Sequence changes in a nanobody modelled against a DUF448 protein

The target, a DUF448 domain-containing protein from a Clostridiales bacterium, or possibly one domain of it, has the sequence: MRKIKNTRKCKGCFQSILKTKENIQENKYIQLVIDKNIKDDNRIVISEKLDIQGMGRTIYLCRKEECIKNAIKKRTIERYYNISLTEEEKEKLKTYAKK

The starting nanobody has the sequence: DVQLVESGGGLVQPGGSLRLSCAYSGSISDDSLRDWYRQAPGKERELVAGIIIEADIEADSTNYADSVKGRFTISRDSAKNTVYLQMNSLKPEDTAVYYCNAWASVGGTMKDYWGQGTQVTVSS

Co-folded model of the target and the binder:
Amino acid sequence: MRKIKNTRKCKGCFQSILKTKENIQENKYIQLVIDKNIKDDNRIVISEKLDIQGMGRTIYLCRKEECIKNAIKKRTIERYYNISLTEEEKEKLKTYAKK
Amino acid sequence: DVQLVESGGGLVQPGGSLRLSCAYSGSISDDSLRDWYRQAPGKERELVAGIIIEADIEADSTNYADSVKGRFTISRDSAKNTVYLQMNSLKPEDTAVYYCNAWASVGGTMKDYWGQGTQVTVSS
């Protein structure tokens, strides 16, 4: 039996993410996916509206600095997609931390 | 309170095999990283193999350092709360103290939990 997607978890802190109008309006999260057909650093597709569809499995991150730093440090994105992130891609992700 | 205990280390000849176990006590979140690290004398601790456990995904995601791919296998038995590292075709450069690690939530905060380490020595 396939699990229901409303149990999505942040890959920086593993807390549940609820896709509500309020949470989207408050810009609390990002959703991302790696487009393996793109060879440059534009391969990271990011949505602040949590509306990526049709690109396979995606991951979510809280926009807290700690969550983004932990996702990079623990390489959760890299492990999830079996890729290596460049320093430029890591810096791009850090720009999504709110503050 | 979470405690991790490694076992299964020892002395083995090149080409040999060992299976390390990491038993977890206490309550660990369903969403976690369960990893094996190693540290050789004078070197920094390095990730060897890991499992991403996700409650909403039926199969675990595993990953390996390039130096051990094809030789080492990480697995788990959730009923025994144990993670294993099967190490085949061992080489002298695999000599190190091996540490299990969990990055997991207790009370809503992700923390690293470390075992005490188990020595693996690959020598004639």

The target site combines loop residues, including Lys9, Lys11, Cys13, Phe14 and Arg57, with the helical Asn70, Lys74, Thr76, Arg79 and Tyr80. The nanobody initially pairs Asp31, Asp35, Glu54 and Asp112 with target Lys9, Arg79, Lys11 and Lys74, respectively, while its Leu33 and Met110 rest against Phe14. Numbering is sequential along each chain, with no antibody scheme applied. All structures and binding effects here come from computation rather than measurement. Each candidate is built from and compared with the reference, the best design so far. Changed residues always belong to the nanobody, and their partners to the target.

Affinity after changing aspartate 35 to isoleucine, isoleucine 57 to leucine and glycine 108 to leucine is predicted to be far lower, and no reliable complex emerges. The old residues at 57 and 108 only graze the target, whereas Asp35, in CDR1, pairs with Arg79. Removing that charge is a plausible cause.

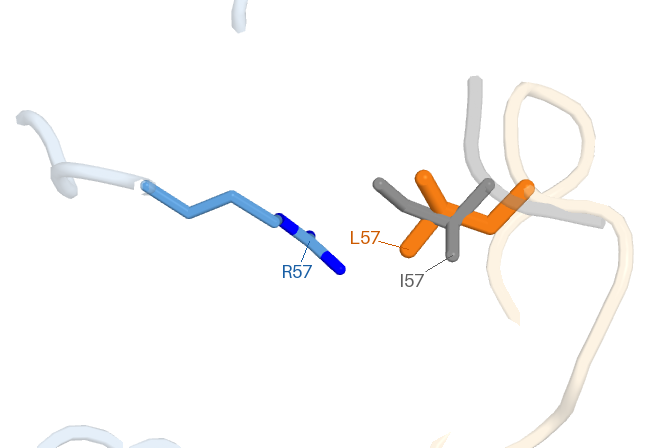
Isoleucine 57 to leucine, overlaid on the reference pose near target Arg57, with the old side chain gray, the new one orange and target residues blue. Each close-up shows one of several predicted models, with close polar atoms joined by dashes; the description keeps to bonds found in a majority of the models.

Changing alanine 55 to threonine and aspartate 112 to serine leaves predicted binding about as it is. Thr55 brushes Lys9, and Ser112, in CDR3, gives up the salt bridge to Lys74, which therefore appears dispensable.

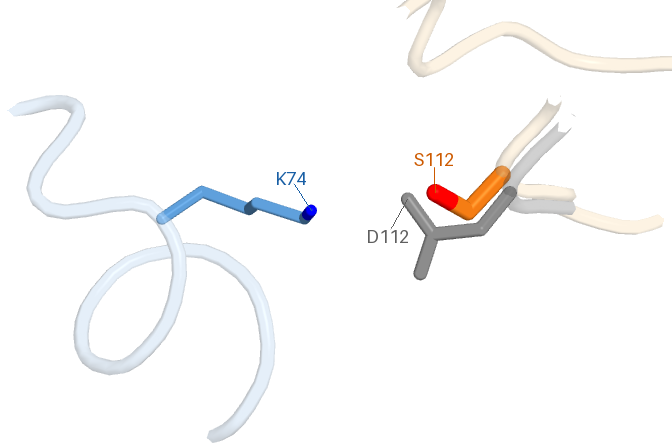
Aspartate 112 to serine, with target Lys74.

The candidate changing leucine 33 and isoleucine 53 to glutamine is expected to lose much of its affinity, and its placement becomes uncertain. Ile53 has no stable partner, but Leu33 lies against Phe14, Lys74 and Thr76, where a polar amide may be a poor substitute for hydrocarbon.

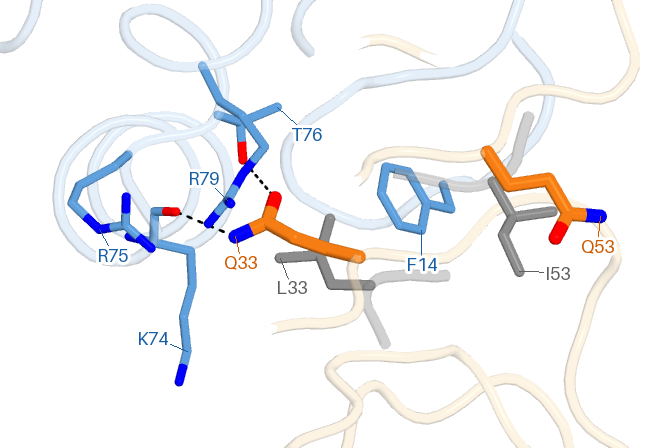
Leucine 33 and isoleucine 53 to glutamine, with target Phe14, Lys74, Thr76 and Arg79.

With aspartate 31 to glutamate, serine 32 to tryptophan and isoleucine 57 to glutamate, computed affinity turns out far lower. Asp31 pairs with Lys9 and lies against Phe14, which Ser32 skims. Larger side chains might disturb this part of CDR1, but there is no trustworthy structure to confirm it.

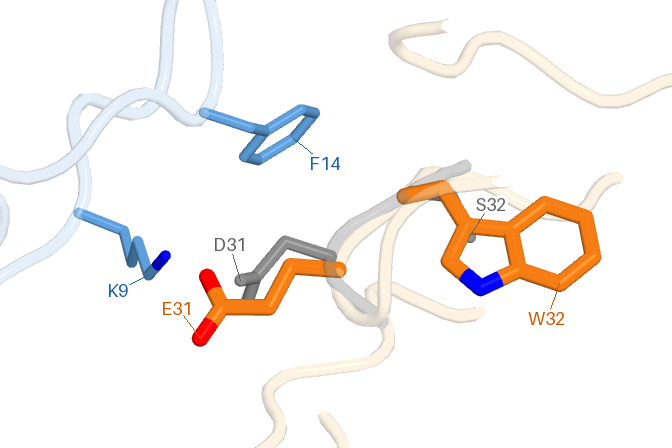
Aspartate 31 to glutamate and serine 32 to tryptophan, with target Lys9 and Phe14.

Changing aspartate 35 to tyrosine, asparagine 101 to threonine and aspartate 112 to asparagine greatly weakens modelled binding, leaving no dependable pose. Asn101 only grazes Lys74, and the bridge from position 112 has been lost before without evident cost, so suspicion falls on removing the acid that faces Arg79.

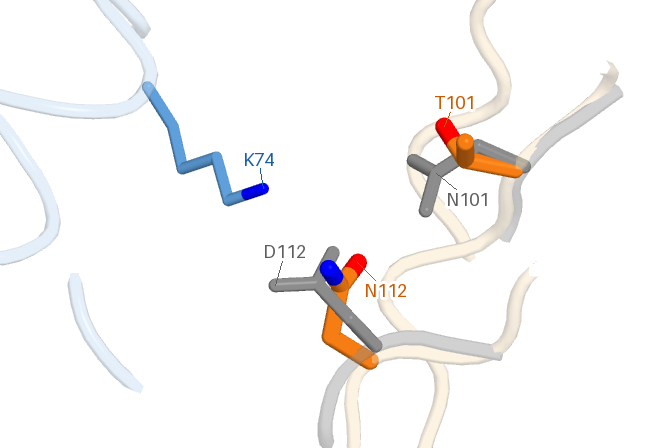
Aspartate 112 to asparagine and asparagine 101 to threonine, overlaid on the reference pose near target Lys74.

The candidate carrying leucine 33 to isoleucine, glutamate 54 to aspartate and aspartate 112 to glutamate is expected to keep roughly the reference's affinity. Each change conserves the chemistry. Ile33 retains Phe14 and Lys74 but leaves Thr76, Asp54 still pairs with Lys11, and the longer Glu112 reaches Lys73 as well as Lys74. The starting design remains the reference.

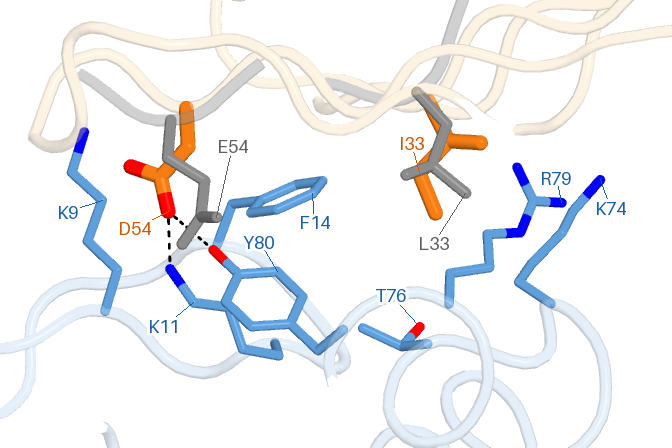
Leucine 33 to isoleucine and glutamate 54 to aspartate, with target residues including Lys11, Phe14, Lys74 and Thr76.

Following leucine 33 to tryptophan and aspartate 112 to glutamate, predicted affinity is far lower, and the complex cannot be modelled reliably. Since the previous candidate tolerates Glu112, the likelier cause is an indole too bulky for leucine's place among Phe14, Lys74 and Thr76.

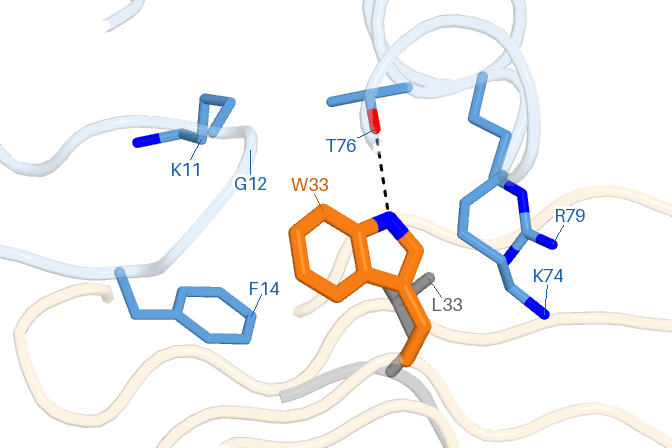
Leucine 33 to tryptophan, with target residues including Phe14, Lys74 and Thr76.

Changing isoleucine 57 to lysine and glycine 108 to alanine leaves computed binding essentially unaltered. Lys57, in CDR2, loses isoleucine's faint contacts with Lys3 and Arg57, while Ala108 skims Gln15 as glycine does. Both positions seem peripheral in this pose.

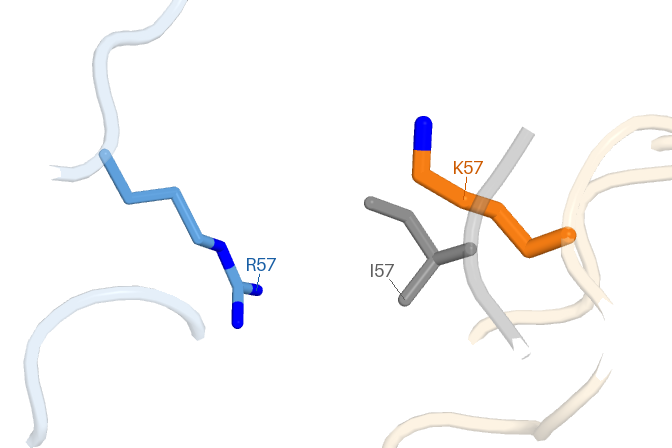
Isoleucine 57 to lysine, with target Arg57.

The candidate with aspartate 31 to isoleucine and glycine 50 to leucine is predicted to lose a great deal of affinity, and finds no convincing position on the target. Isoleucine cannot pair with Lys9 as Asp31 does, and leucine adds bulk where Gly50 approaches Arg79. Either could be responsible.

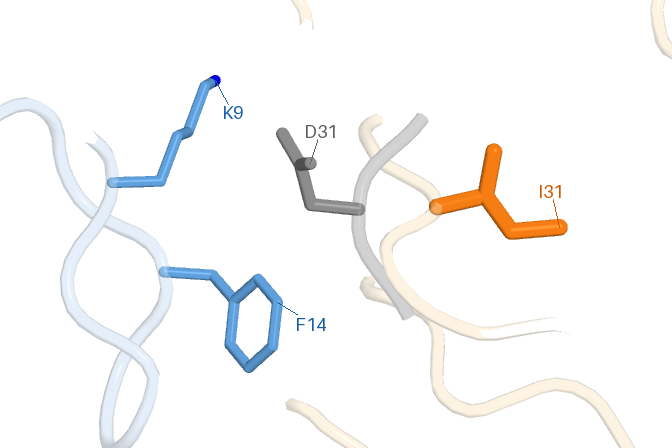
Aspartate 31 to isoleucine, with target Lys9 and Phe14.

Modelled affinity following aspartate 56 to leucine and aspartate 112 to tyrosine is lower. Position 56 trades a light touch on Thr7 for packing against Ile4, and Tyr112 lies along Lys74 with a hydrogen bond replacing the salt bridge. The nanobody shifts, separating Asp31 from its ionic partner Lys9 and Leu33 from Thr76, losses that may outweigh the new packing.

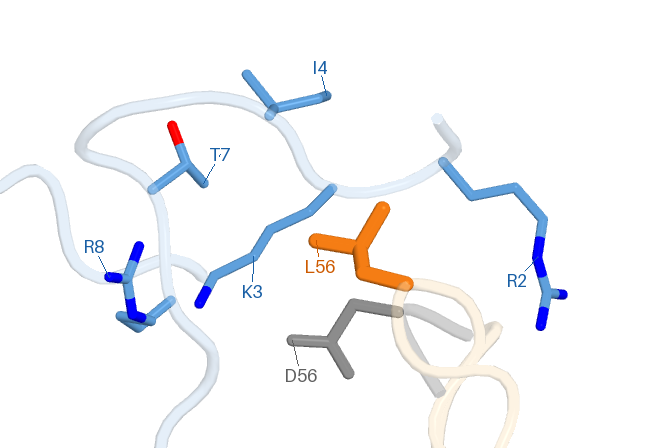
Aspartate 56 to leucine, with target residues including Ile4, Thr7 and Arg8.

Changing leucine 33 to isoleucine and isoleucine 57 to glutamate strengthens predicted binding, and this candidate becomes the reference. Ile33 now lies against Phe14 alone, while the nanobody's Ile52 and Glu54 also reach that ring and Asp112 gains Lys73. Glu57 only brushes Arg57, though its charge may suit the basic surroundings. Both changes have appeared in combinations that bring no gain, and neither can be credited separately.

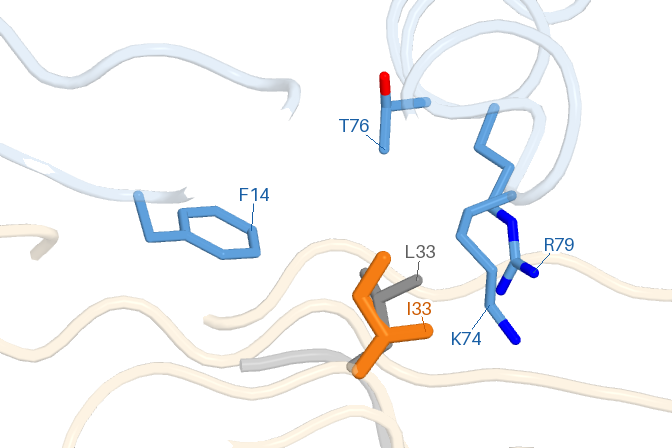
Leucine 33 to isoleucine, with target Phe14, Lys74, Thr76 and Arg79.

The candidate adding serine 32 to tyrosine and isoleucine 52 to methionine is expected to gain affinity, and replaces the reference. Tyr32 meets Phe14, which serine no longer reaches. In CDR2, Met52 keeps isoleucine's contacts with Phe14 and Arg79 and extends to Lys11, Thr76 and Tyr80, suggesting that a long, flexible nonpolar chain fits well here. The pose moves, bringing Asp56 into a salt bridge with Arg8 and drawing Asp31 away from Lys9 and Phe14.

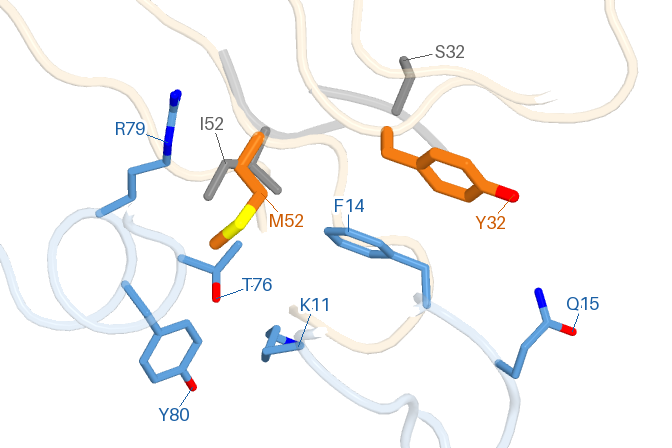
Isoleucine 52 to methionine and serine 32 to tyrosine, with target residues including Lys11, Phe14, Thr76, Arg79 and Tyr80.

After aspartate 35 to lysine and aspartate 112 to threonine, computed affinity is far lower and the binding mode unresolved. Both lose their salt bridges, but Lys35 would also set a positive charge against Arg79, the more probable source of harm.

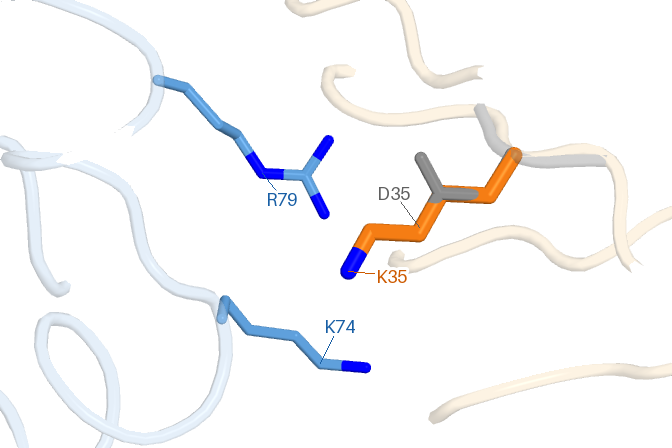
Aspartate 35 to lysine, overlaid on the reference pose near target Lys74 and Arg79.

Changing tyrosine 32 to glycine and aspartate 112 to isoleucine leaves expected binding about level, so the reference stands. Gly32 scarcely reaches Phe14, and Ile112 rests against Lys74 without pairing with its charge. Asp31 recovers Lys9 and Phe14, perhaps in compensation. This hints that methionine matters more than tyrosine in the earlier gain, without isolating it.

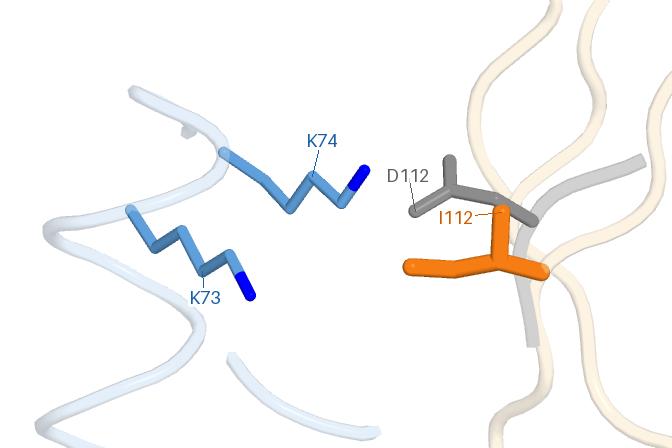
Aspartate 112 to isoleucine, with target Lys73 and Lys74.

The candidate with aspartate 35 to glutamate and methionine 110 to tyrosine is predicted to lose affinity heavily. Glu35 keeps Arg79 and adds salt bridges to Lys74 and Arg75, while position 110, in CDR3, moves from Cys13 to Phe14. Tyr32 loses Phe14 and Ile33 loses Arg79, but the contacts do not explain so large a decline.

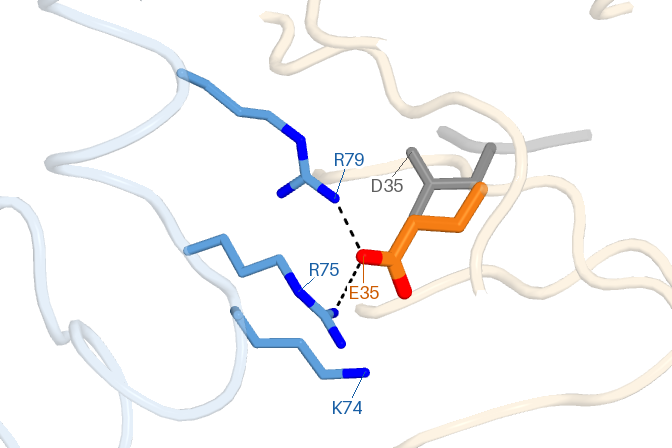
Aspartate 35 to glutamate, with target Lys74, Arg75 and Arg79.

Predicted affinity following arginine 34 to methionine, glutamate 58 to proline and serine 105 to proline turns out higher, making this the reference. Position 34 has no lasting contact before or after. Pro58 rests against Arg57, replacing glutamate's contact with Ile4 and backbone hydrogen bond to Arg2. Pro105 reaches Phe14, which serine does not, and Asp31 regains Lys9 and Phe14 as Tyr32 leaves the ring. The prolines may stiffen CDR2 and CDR3, although the individual contributions are unknown.

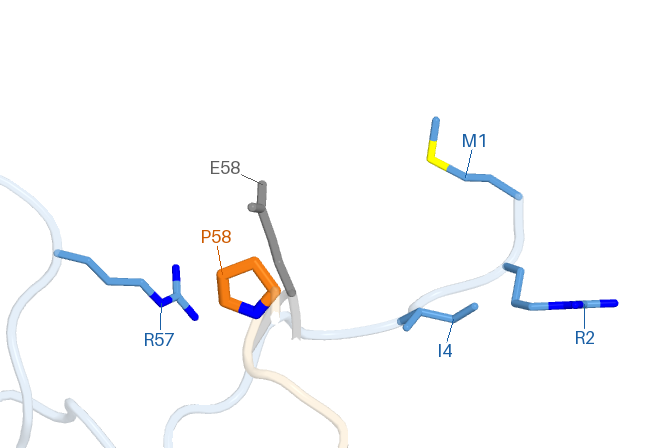
Glutamate 58 to proline, with target Met1, Arg2, Ile4 and Arg57.

This candidate is the best overall, with a confidently modelled interface and far better predicted binding than the start. It carries Tyr32, Ile33, Met34, Met52, Glu57, Pro58 and Pro105 in the sequence: DVQLVESGGGLVQPGGSLRLSCAYSGSISDDYIMDWYRQAPGKERELVAGIMIEADEPADSTNYADSVKGRFTISRDSAKNTVYLQMNSLKPEDTAVYYCNAWAPVGGTMKDYWGQGTQVTVSS

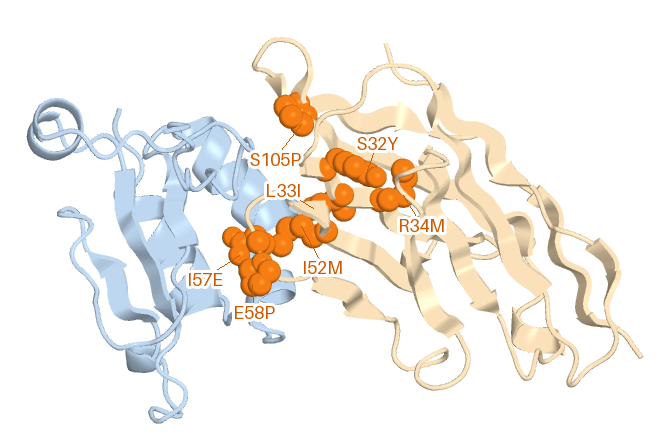
The final complex, with the target pale blue, the nanobody pale orange and side chains that differ from the start as orange spheres.

The predictions favor a binder that surrounds target Phe14 with nonpolar side chains: a compact aliphatic residue at 33, a flexible methionine at 52 that also reaches Tyr80, and Trp103, Pro105 and Met110 from CDR3. Around these they favor acids facing the target's basic residues, with Asp31 at Lys9, Asp35 at Arg79, Glu54 at Lys11, and Glu57 among Arg8, Lys11 and Arg57. Position 112 appears permissive, accepting serine, glutamate or isoleucine beside Lys74. The changes to avoid, though each is tested only alongside others, are glutamine or tryptophan at 33 and replacement of Asp31 or Asp35, even by glutamate. Additional salt bridges do not by themselves ensure stronger predicted binding.